# Supplementary Note: Stepwise Substitutions in a Nanobody against a Bacterial Nucleoside Deaminase

Target, a bacterial nucleoside deaminase (possibly one domain of it): MNFTDEKFLRQAIAIAKRARDKGNHPFGAVLVNESGVVLLEGENTVNTEHDATGHAEMNLVRAACKIYDAATLAKCTLYSSTEPCPMCAGAIFWSGIGRVVYALSEAELYAFAPDSENKLPLGCREILAHGGRAVEVIGPAMEDEARVVHVGFWEK

Starting binder, a nanobody: QVQLQESGGGLVQAGGSLRLSCAASGQTSGIYYMGWFRQAPGKEREFVALIALILDFTYYADSVQGRFTISRDNAETTVYLQMNSLKPEDTAVYYCAASLSSKIYSLNDLEYWGQGTQVTVSS

Predicted starting complex, target first:
């Protein structure tokens, strides 16, 4: 984890706060090219768009694939406020994105709703390791900062 | 060990404003969260506002969103609740609360509480 990665994880966490403030789930993501330029942002839109697949990473990947080819995306990093779920890990794989950095682990996320059955407890590192294309995965990191947006959100 | 002291309560006309203060003392360098709760007679204590001190992220109950603002002093562990456009239903004892743990999951996980300050909003 380097200083540049921490900068962009903080941006993803700030996006997660914006998503929560709108009534969506508190998740955010940022796509950054090899030169350190932010290409796209993604935020959760599950509630406002009535879209169960409207995860921050899904929205970002969907937009990125309309603009950038796989050769470009292979040199990009996706930063996520929280470990990508199995759906989002799959989307990241198919997009051609070469590197994923995430802050809050899936395990720490699920601790906010320990009695919930709505869990897909399979880590993104394991999922991506089964793929035929290598994807660098870095995380968890900065979990004290990343958990803040989840406090009080998952109650009930 | 942390002690919390609220101040600034009182009687105010509907539509008026008050500013509550919560001064923390003791092991204040380890405080991760501070917040405000309130309890009206015969009702359960309810969440009002929270500030996460690590990022200054703030959260509000729907009933106070847009009218109340939680903030803190940069130099001290003192948290404020600015209450504008007050209504009779805001009448309650207001409690300050804090947590020394970054790993809280629920608003009910705050472990330190003040003794409360009365706010009365007359019509």
């Amino acid at each position: 984890m380097n200083f540049t990665d921490e900068k962009f994880l903080r941006q993803a966490i700030a996006i997660a706060k914006r998503a929560r403030d709108k009534g969506n789930h508190p998740f955010g993501a940022v796509l950054v090219n090899e030169s350190g330029v932010v290409l796209l942002e993604g935020e959760n839109t599950v509630n406002t768009e009535h879209d169960a697949t409207g995860h921050a990473e899904m929205n970002l990947v969907r937009a990125a694939c309309k603009i950038y080819d796989a050769a470009t995306l292979a040199k990009c990093t996706l930063y996520s406020s929280t470990e990508p779920c199995p759906m989002c890990a799959g989307a990241i794989f198919w997009s051609g994105i070469g590197r994923v950095v995430y802050a809050l682990s899936e395990a720490e996320l699920y601790a906010f709703a320990p009695d919930s059955e709505n869990k897909l407890p399979l880590g993104c590192r394991e999922i991506l390791a089964h793929g035929g294309r290598a994807v660098e995965v870095i995380g968890p990191a900065m979990e004290d900062e990343a958990r803040v947006v989840h406090v009080g959100f998952w109650e009930k | 060990q942390v002690q919390l002291q609220e101040s600034g309560g009182g009687l105010v006309q509907a539509g008026g404003s008050l500013r509550l203060s919560c001064a923390a003392s003791g092991q204040t360098s380890g405080i991760y969260y501070m917040g405000w709760f309130r309890q009206a007679p015969g009702k359960e204590r309810e969440f009002v506002a929270l500030i996460a001190l690590i990022l200054d992220f703030t959260y509000y109950a729907d009933s106070v969103q847009g009218r109340f603002t939680i903030s803190r002093d940069n130099a001290e562990t003192t948290v404020y609740l600015q209450m504008n456009s007050l209504k009779p239903e805001d009448t309650a004892v207001y409690y300050c609360a804090a947590s020394l743990s970054s790993k809280i999951y629920s608003l009910n996980d705050l472990e330190y509480w003040g003794q409360g300050t009365q706010v009365t909003v007359s019509s």

The complex structures and the binding outcomes described here all come from computation, not from experiment. Residues are numbered sequentially along each chain.

The site combines helical residues, including Ile13, Lys17, Arg20, Phe112, Asp144, Glu145, Arg147 and Val148, with loop residues such as Pro114, Val151, Gly152 and Glu155. It therefore offers greasy patches beside both acidic and basic groups. In the starting model, CDR1 and CDR2 of the binder cover the valines, the acidic pair and Lys17, while CDR3 runs along Arg147, Phe112 and Glu155. Each trial modifies the reference, which is the best design so far.

## 1. Trial 1: tyrosine 33 to arginine

This CDR1 substitution is predicted to destabilize the complex severely, and the reference stays as it was. Tyr33 packs against target Val151. With Arg33 the model finds no trustworthy placement of the binder, so its contacts cannot be read. A likely reason is that a charged side chain is a poor replacement for an aromatic one beside a greasy valine.

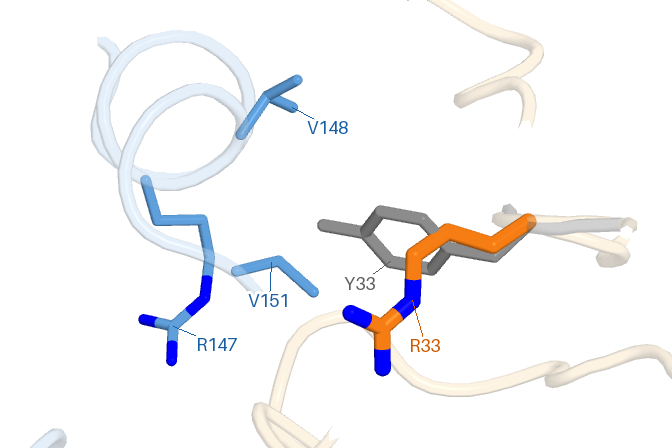
Tyrosine 33 to arginine, with the old side chain in gray, the new one in orange and target residues Arg147, Val148 and Val151 in blue; the variant is laid onto the earlier pose. Each close-up shows one of several predicted models, with close polar atoms joined by dashes; the text follows the consensus of the predictions, so the two can differ.

## 2. Trial 2: leucine 55 to phenylalanine and phenylalanine 57 to leucine

The paired CDR2 substitutions come out behind in the prediction, and the reference is kept. Phe55 touches target Asp144, Glu145 and Val148, where Leu55 met only Glu145. Leu57, however, keeps just Val148 of the four residues Phe57 covered: Ile13, Lys17, Val148 and Val149. The smaller side chain at 57 may account for the loss, but the pair was not separated.

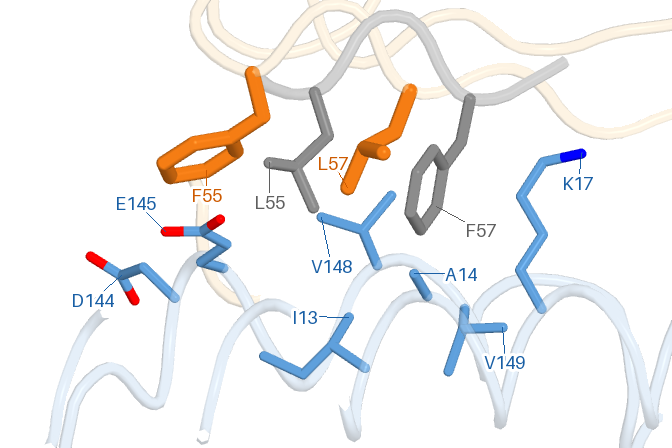
Leucine 55 to phenylalanine and phenylalanine 57 to leucine, near target Ile13, Lys17, Glu145 and Val148.

## 3. Trial 3: tyrosine 59 to arginine

Computed binding goes down sharply with this CDR2 substitution, which is not carried forward. Tyr59 packs on target Lys17 and Arg20, and its side chain hydrogen-bonds to the backbone of Val148. No reliable pose emerges for Arg59. Placing a positive charge beside two basic target residues probably invites repulsion.

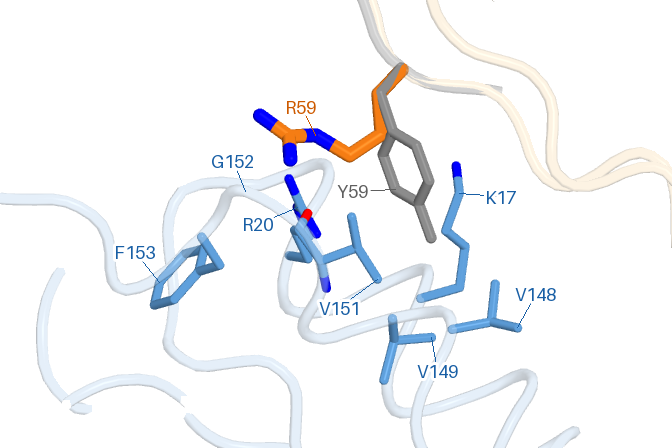
Tyrosine 59 to arginine, near target Lys17, Arg20 and Val148, with the variant laid onto the earlier pose.

## 4. Trial 4: leucine 55 to asparagine

Here the substitution is predicted to stabilize the complex, and Asn55 enters the reference. Leu55 packs on target Glu145; Asn55 makes only slight contact with Glu145 and Val148. The gain thus comes without added packing. A polar side chain may simply sit more comfortably than a greasy one beside an acidic residue.

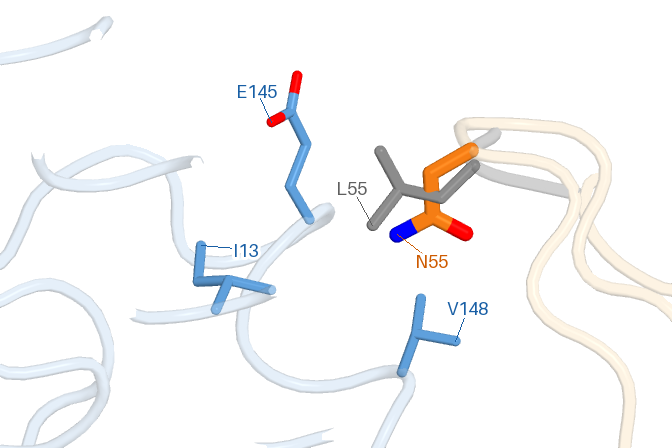
Leucine 55 to asparagine, near target Ile13, Glu145 and Val148.

## 5. Trial 5: phenylalanine 57 to aspartate

The variant comes out behind in the prediction, leaving the reference unchanged. Phe57 spreads over target Ile13, Lys17, Val148 and Val149, whereas Asp57 retains only Lys17. Tyr59 picks up both valines, but in CDR3 Ser106 loses its hydrogen bond to Glu155. Opposite charge near Lys17 apparently does not repay the lost greasy surface.

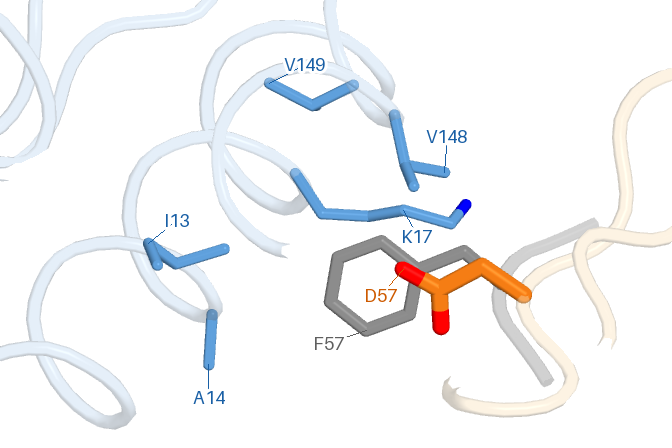
Phenylalanine 57 to aspartate, near target Ile13, Lys17, Val148 and Val149.

## 6. Trial 6: phenylalanine 57 to methionine

Computed binding is essentially level with the reference, which therefore stands. Met57 still packs on target Lys17, Val148 and Val149, giving up Ile13. Methionine is flexible but also large and greasy, which probably lets it stand in for phenylalanine.

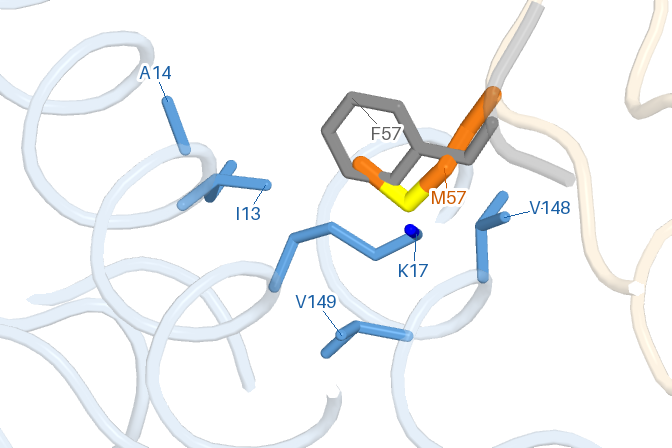
Phenylalanine 57 to methionine, near target Ile13, Lys17, Val148 and Val149.

## 7. Trial 7: tyrosine 105 to glycine

This CDR3 substitution is predicted to destabilize the complex by a wide margin, and it is dropped. Tyr105 packs on target Ala111, Phe112 and Arg147, and its backbone pairs with that of Gly152. Gly105 has only a slight contact with Glu155. Nearby, the bonds from Ser102 to Arg147 and from Ser106 to Glu155 also vanish. Removing the whole side chain likely leaves this part of the site uncovered.

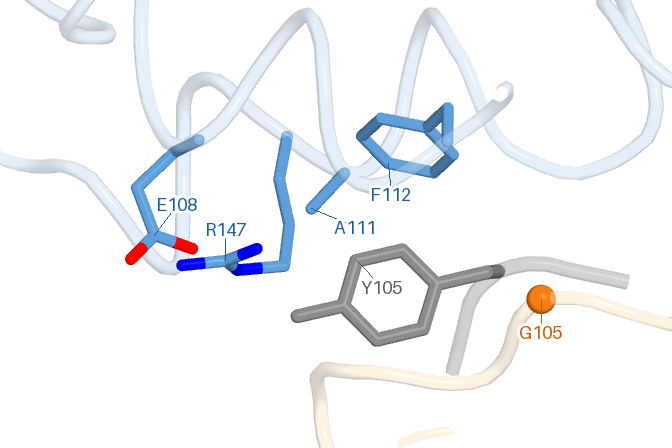
Tyrosine 105 to glycine, near target Glu108, Ala111, Phe112 and Arg147.

## 8. Trial 8: phenylalanine 57 to aspartate and serine 106 to arginine

Together these substitutions leave the prediction about where it was, so the reference does not move. Asp57 again keeps only target Lys17 of the phenylalanine's contacts. In CDR3, Arg106 packs on Glu155, to which Ser106 had hydrogen-bonded. Since Asp57 alone came out behind, Arg106 may be offsetting its cost, plausibly through attraction to the acidic Glu155.

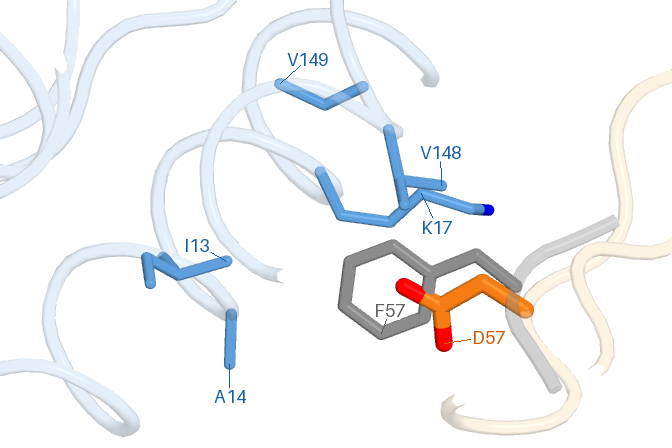
Phenylalanine 57 to aspartate, from the paired variant, near target Ile13, Lys17, Val148 and Val149.

## 9. Trial 9: tyrosine 33 to tryptophan and threonine 58 to arginine

The pair falls far behind in the prediction, and the reference is retained. Trp33 packs on target Asp144 and Val148, having left Val151. Arg58 finds no steady partner, and the backbone hydrogen bond from residue 58 to Lys17 disappears. Ile54 also loses Asp144 and Glu145. A bulkier side chain at 33 may disturb its neighbors, but the two substitutions cannot be told apart here.

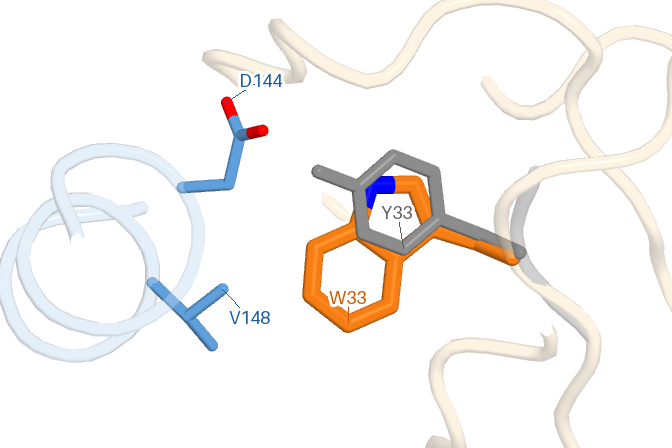
Tyrosine 33 to tryptophan, near target Asp144 and Val148, with the old binder laid onto the new pose.

## 10. Trial 10: isoleucine 54 to arginine

Computed binding goes down heavily, and Ile54 remains in the reference. This CDR2 isoleucine packs on target Asp144 and Glu145; Arg54 only grazes Asp144. Contacts shift around it as well: Tyr33 loses Val151 and Phe57 loses Ile13. Opposite charge might have been expected to help beside two acids, but in the model it does not replace the compact greasy side chain.

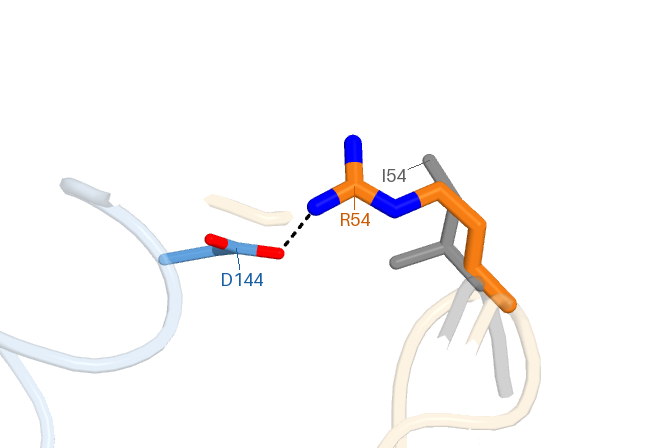
Isoleucine 54 to arginine, near target Asp144, with the old binder laid onto the new pose.

## 11. Trial 11: serine 106 to arginine

On its own, this substitution is predicted to stabilize the complex, and Arg106 joins the reference. Ser106 hydrogen-bonds to target Glu155; Arg106 packs on that residue instead. The gain comes despite the loss of the Ser102 backbone bond to Arg147 and of Tyr105's packing there. A long, positively charged side chain probably suits the acidic Glu155.

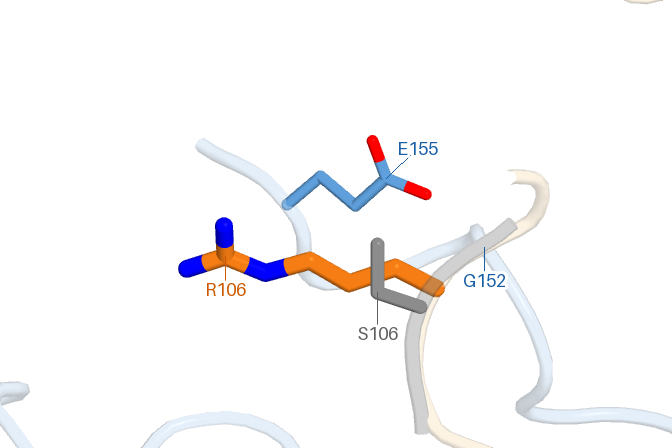
Serine 106 to arginine, near target Gly152 and Glu155.

## 12. Trial 12: isoleucine 54 to valine and serine 102 to proline

This pair comes out behind in the prediction and is not adopted. Val54, one carbon shorter, keeps target Glu145 but not Asp144. Pro102 still packs on Asp144 but loses the hydrogen bond Ser102 made to it. Either loss could contribute, and nothing here separates them.

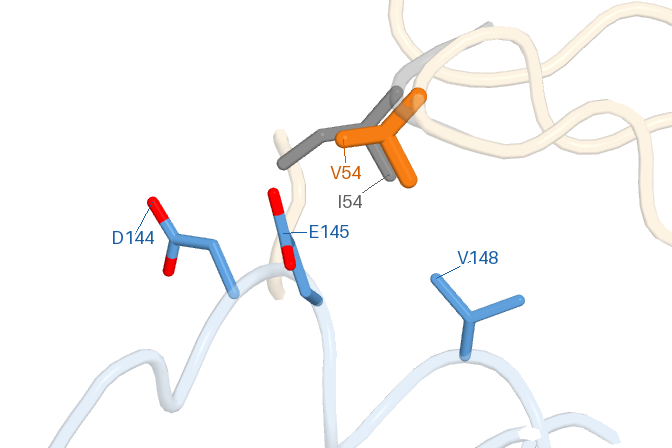
Isoleucine 54 to valine, near target Asp144, Glu145 and Val148.

## 13. Trial 13: tyrosine 105 to arginine and leucine 107 to phenylalanine

The two CDR3 substitutions come out ahead in the prediction, and both enter the reference. Tyr105 packs on target Ala111 and Phe112; Arg105 covers Phe112 and Pro114 and forms a salt bridge with Glu155, while its backbone still pairs with Gly152. Phe107 packs on Val151 and Gly152, though the backbone bond of Leu107 to Glu155 is lost. The new salt bridge and the larger greasy surface are both plausible sources of the gain, in unknown shares.

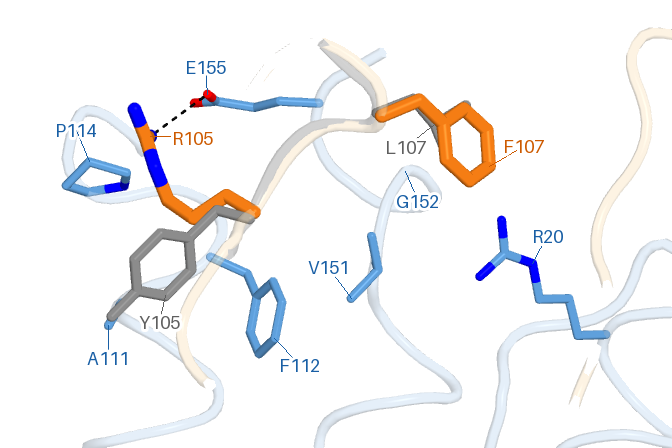
Tyrosine 105 to arginine and leucine 107 to phenylalanine, near target Phe112, Pro114, Val151 and Glu155.

## 14. Trial 14: isoleucine 104 to valine

The prediction barely shifts, and the reference keeps Ile104. Both side chains pack on target Val151, although Tyr59 loses its contact with Val148. The two residues are similarly greasy and close in size, which may be why they appear interchangeable.

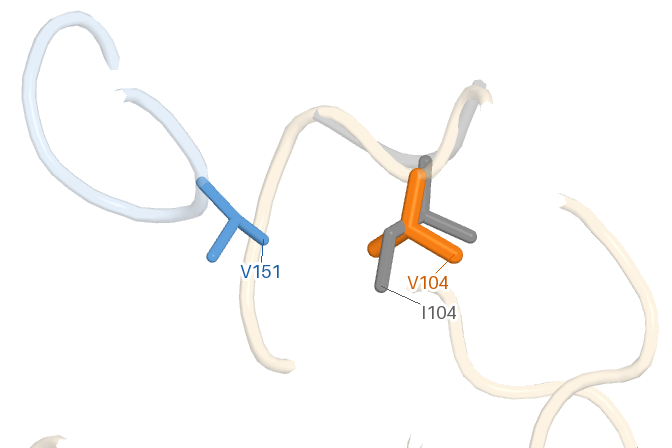
Isoleucine 104 to valine, near target Val151.

## 15. Trial 15: arginine 106 to histidine and phenylalanine 107 to glutamine

No clear change in computed binding follows, so neither substitution is kept. Arg106 packs on target Glu155 and Lys156; His106 packs on Gly152 and Lys156. Gln107 only skims Val151 and Gly152, where Phe107 packed. New hydrogen bonds arise from the backbones of Lys103 and Ile104 to Arg147, and from Arg105's side chain to the backbone of Ala111. These may make up for the contacts lost.

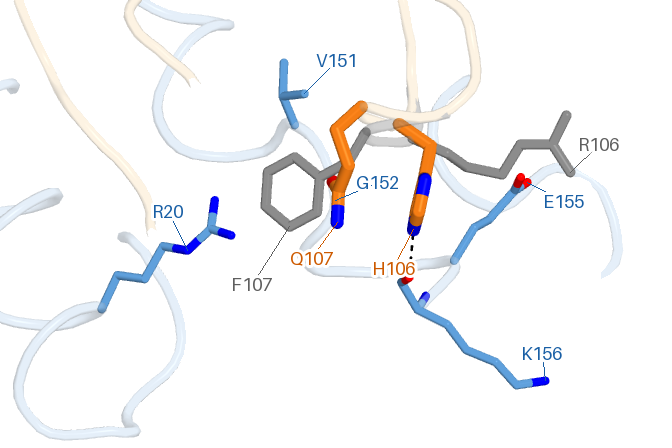
Arginine 106 to histidine and phenylalanine 107 to glutamine, near target Val151, Gly152, Glu155 and Lys156.

## 16. Trial 16: threonine 58 to tyrosine

This variant is predicted to bind about as well as the reference, which is left alone. Residue 58 keeps its backbone hydrogen bond to target Lys17, and the tyrosine side chain adds no contact. Tyr59 gives up Val148. Because the lasting contact belongs to the backbone, the side chain probably matters little in this exchange.

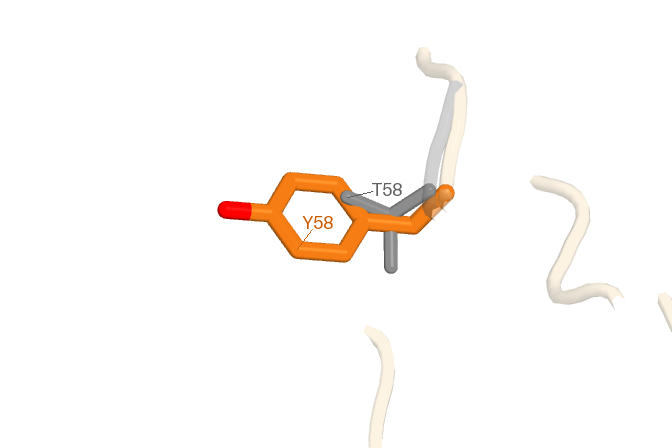
Threonine 58 to tyrosine, with no target residue close enough to be drawn.

## 17. Trial 17: tyrosine 59 to lysine and serine 102 to threonine

Together the substitutions are predicted to destabilize the complex, and the reference holds. Thr102 preserves every contact of Ser102 with target Asp144 and Arg147. Lys59 packs only on Arg20, a residue of like charge, and loses Lys17, Val148 and the hydrogen bond to Val148's backbone. Suspicion therefore falls on Lys59, though the pair was not split.

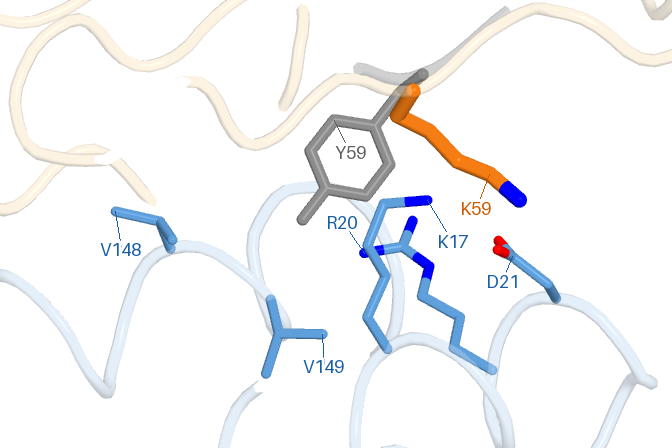
Tyrosine 59 to lysine, near target Lys17, Arg20, Val148 and Val149.

## 18. Trial 18: asparagine 55 to threonine

Computed binding drops steeply, and Asn55 stays. Asn55 only lightly touches target Glu145 and Val148, and Thr55 has no steady contact at all. Around it, Tyr33 loses Val151, Ala52 loses Val148 and Ile54 loses Asp144. The shifted neighbors are consistent with a poorer fit, but so small a change in direct contact does not explain so large a predicted drop.

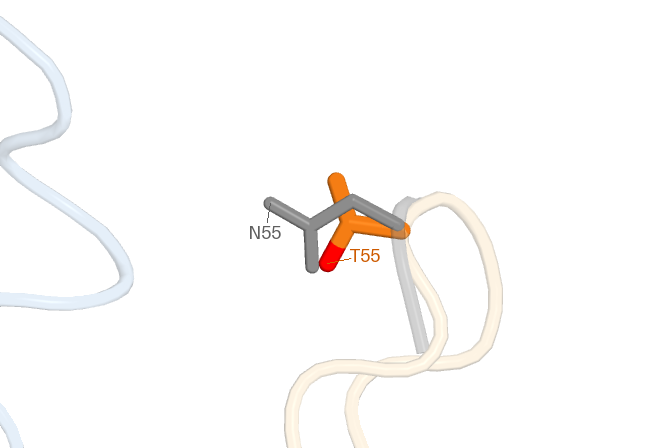
Asparagine 55 to threonine, with the old binder laid onto the new pose and no target residue close enough to be drawn.

## Overall best design

The best design is the reference from trial 13, carrying Asn55, Arg105, Arg106 and Phe107. It is predicted to bind far better than the starting nanobody.

Best design: QVQLQESGGGLVQAGGSLRLSCAASGQTSGIYYMGWFRQAPGKEREFVALIALINDFTYYADSVQGRFTISRDNAETTVYLQMNSLKPEDTAVYYCAASLSSKIRRFNDLEYWGQGTQVTVSS

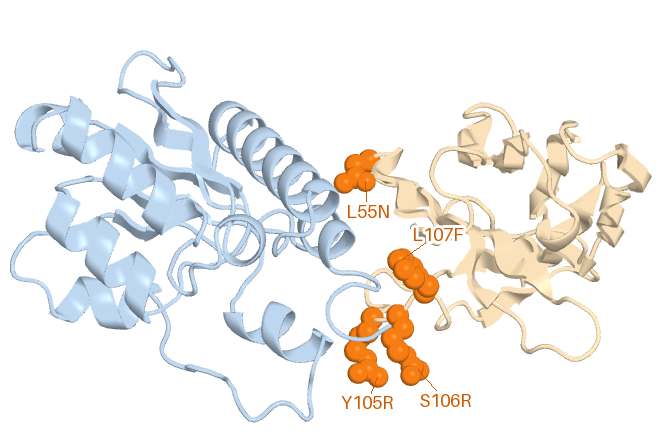
The whole final complex, with the target in pale blue, the binder in pale orange and the side chains that differ from the start as orange spheres.

## What this target wants from a binder

The predictions favor a greasy and aromatic core in CDR1 and CDR2. Tyr33 serves well beside target Val148 and Val151: arginine fares badly there, and tryptophan does too, though only in a pair. Position 54 favors isoleucine against Asp144 and Glu145; arginine is costly, and valine is doubtful because it was tried only alongside a proline. Position 57 wants a large greasy side chain over Lys17 and Val148, with phenylalanine and methionine about equal and aspartate worse. Tyr59 appears valuable beside Lys17 and Arg20, where added positive charge is best avoided.

Position 55 favors asparagine over leucine and, strongly, over threonine, for reasons the contacts leave open. At 58, the backbone bond to Lys17 seems to matter more than the side chain, since tyrosine is tolerated.

In CDR3, the predictions favor positive charge facing Glu155. Arg106 helps by itself, while Arg105 is supported only together with Phe107. Position 105 should not be stripped to glycine. Position 104 accepts isoleucine or valine against Val151. Histidine at 106 and glutamine at 107 are tolerated as a pair, so neither Arg106 nor Phe107 looks irreplaceable. Ser102 is best left in place for its contacts with Asp144 and Arg147, though its own contribution was never isolated.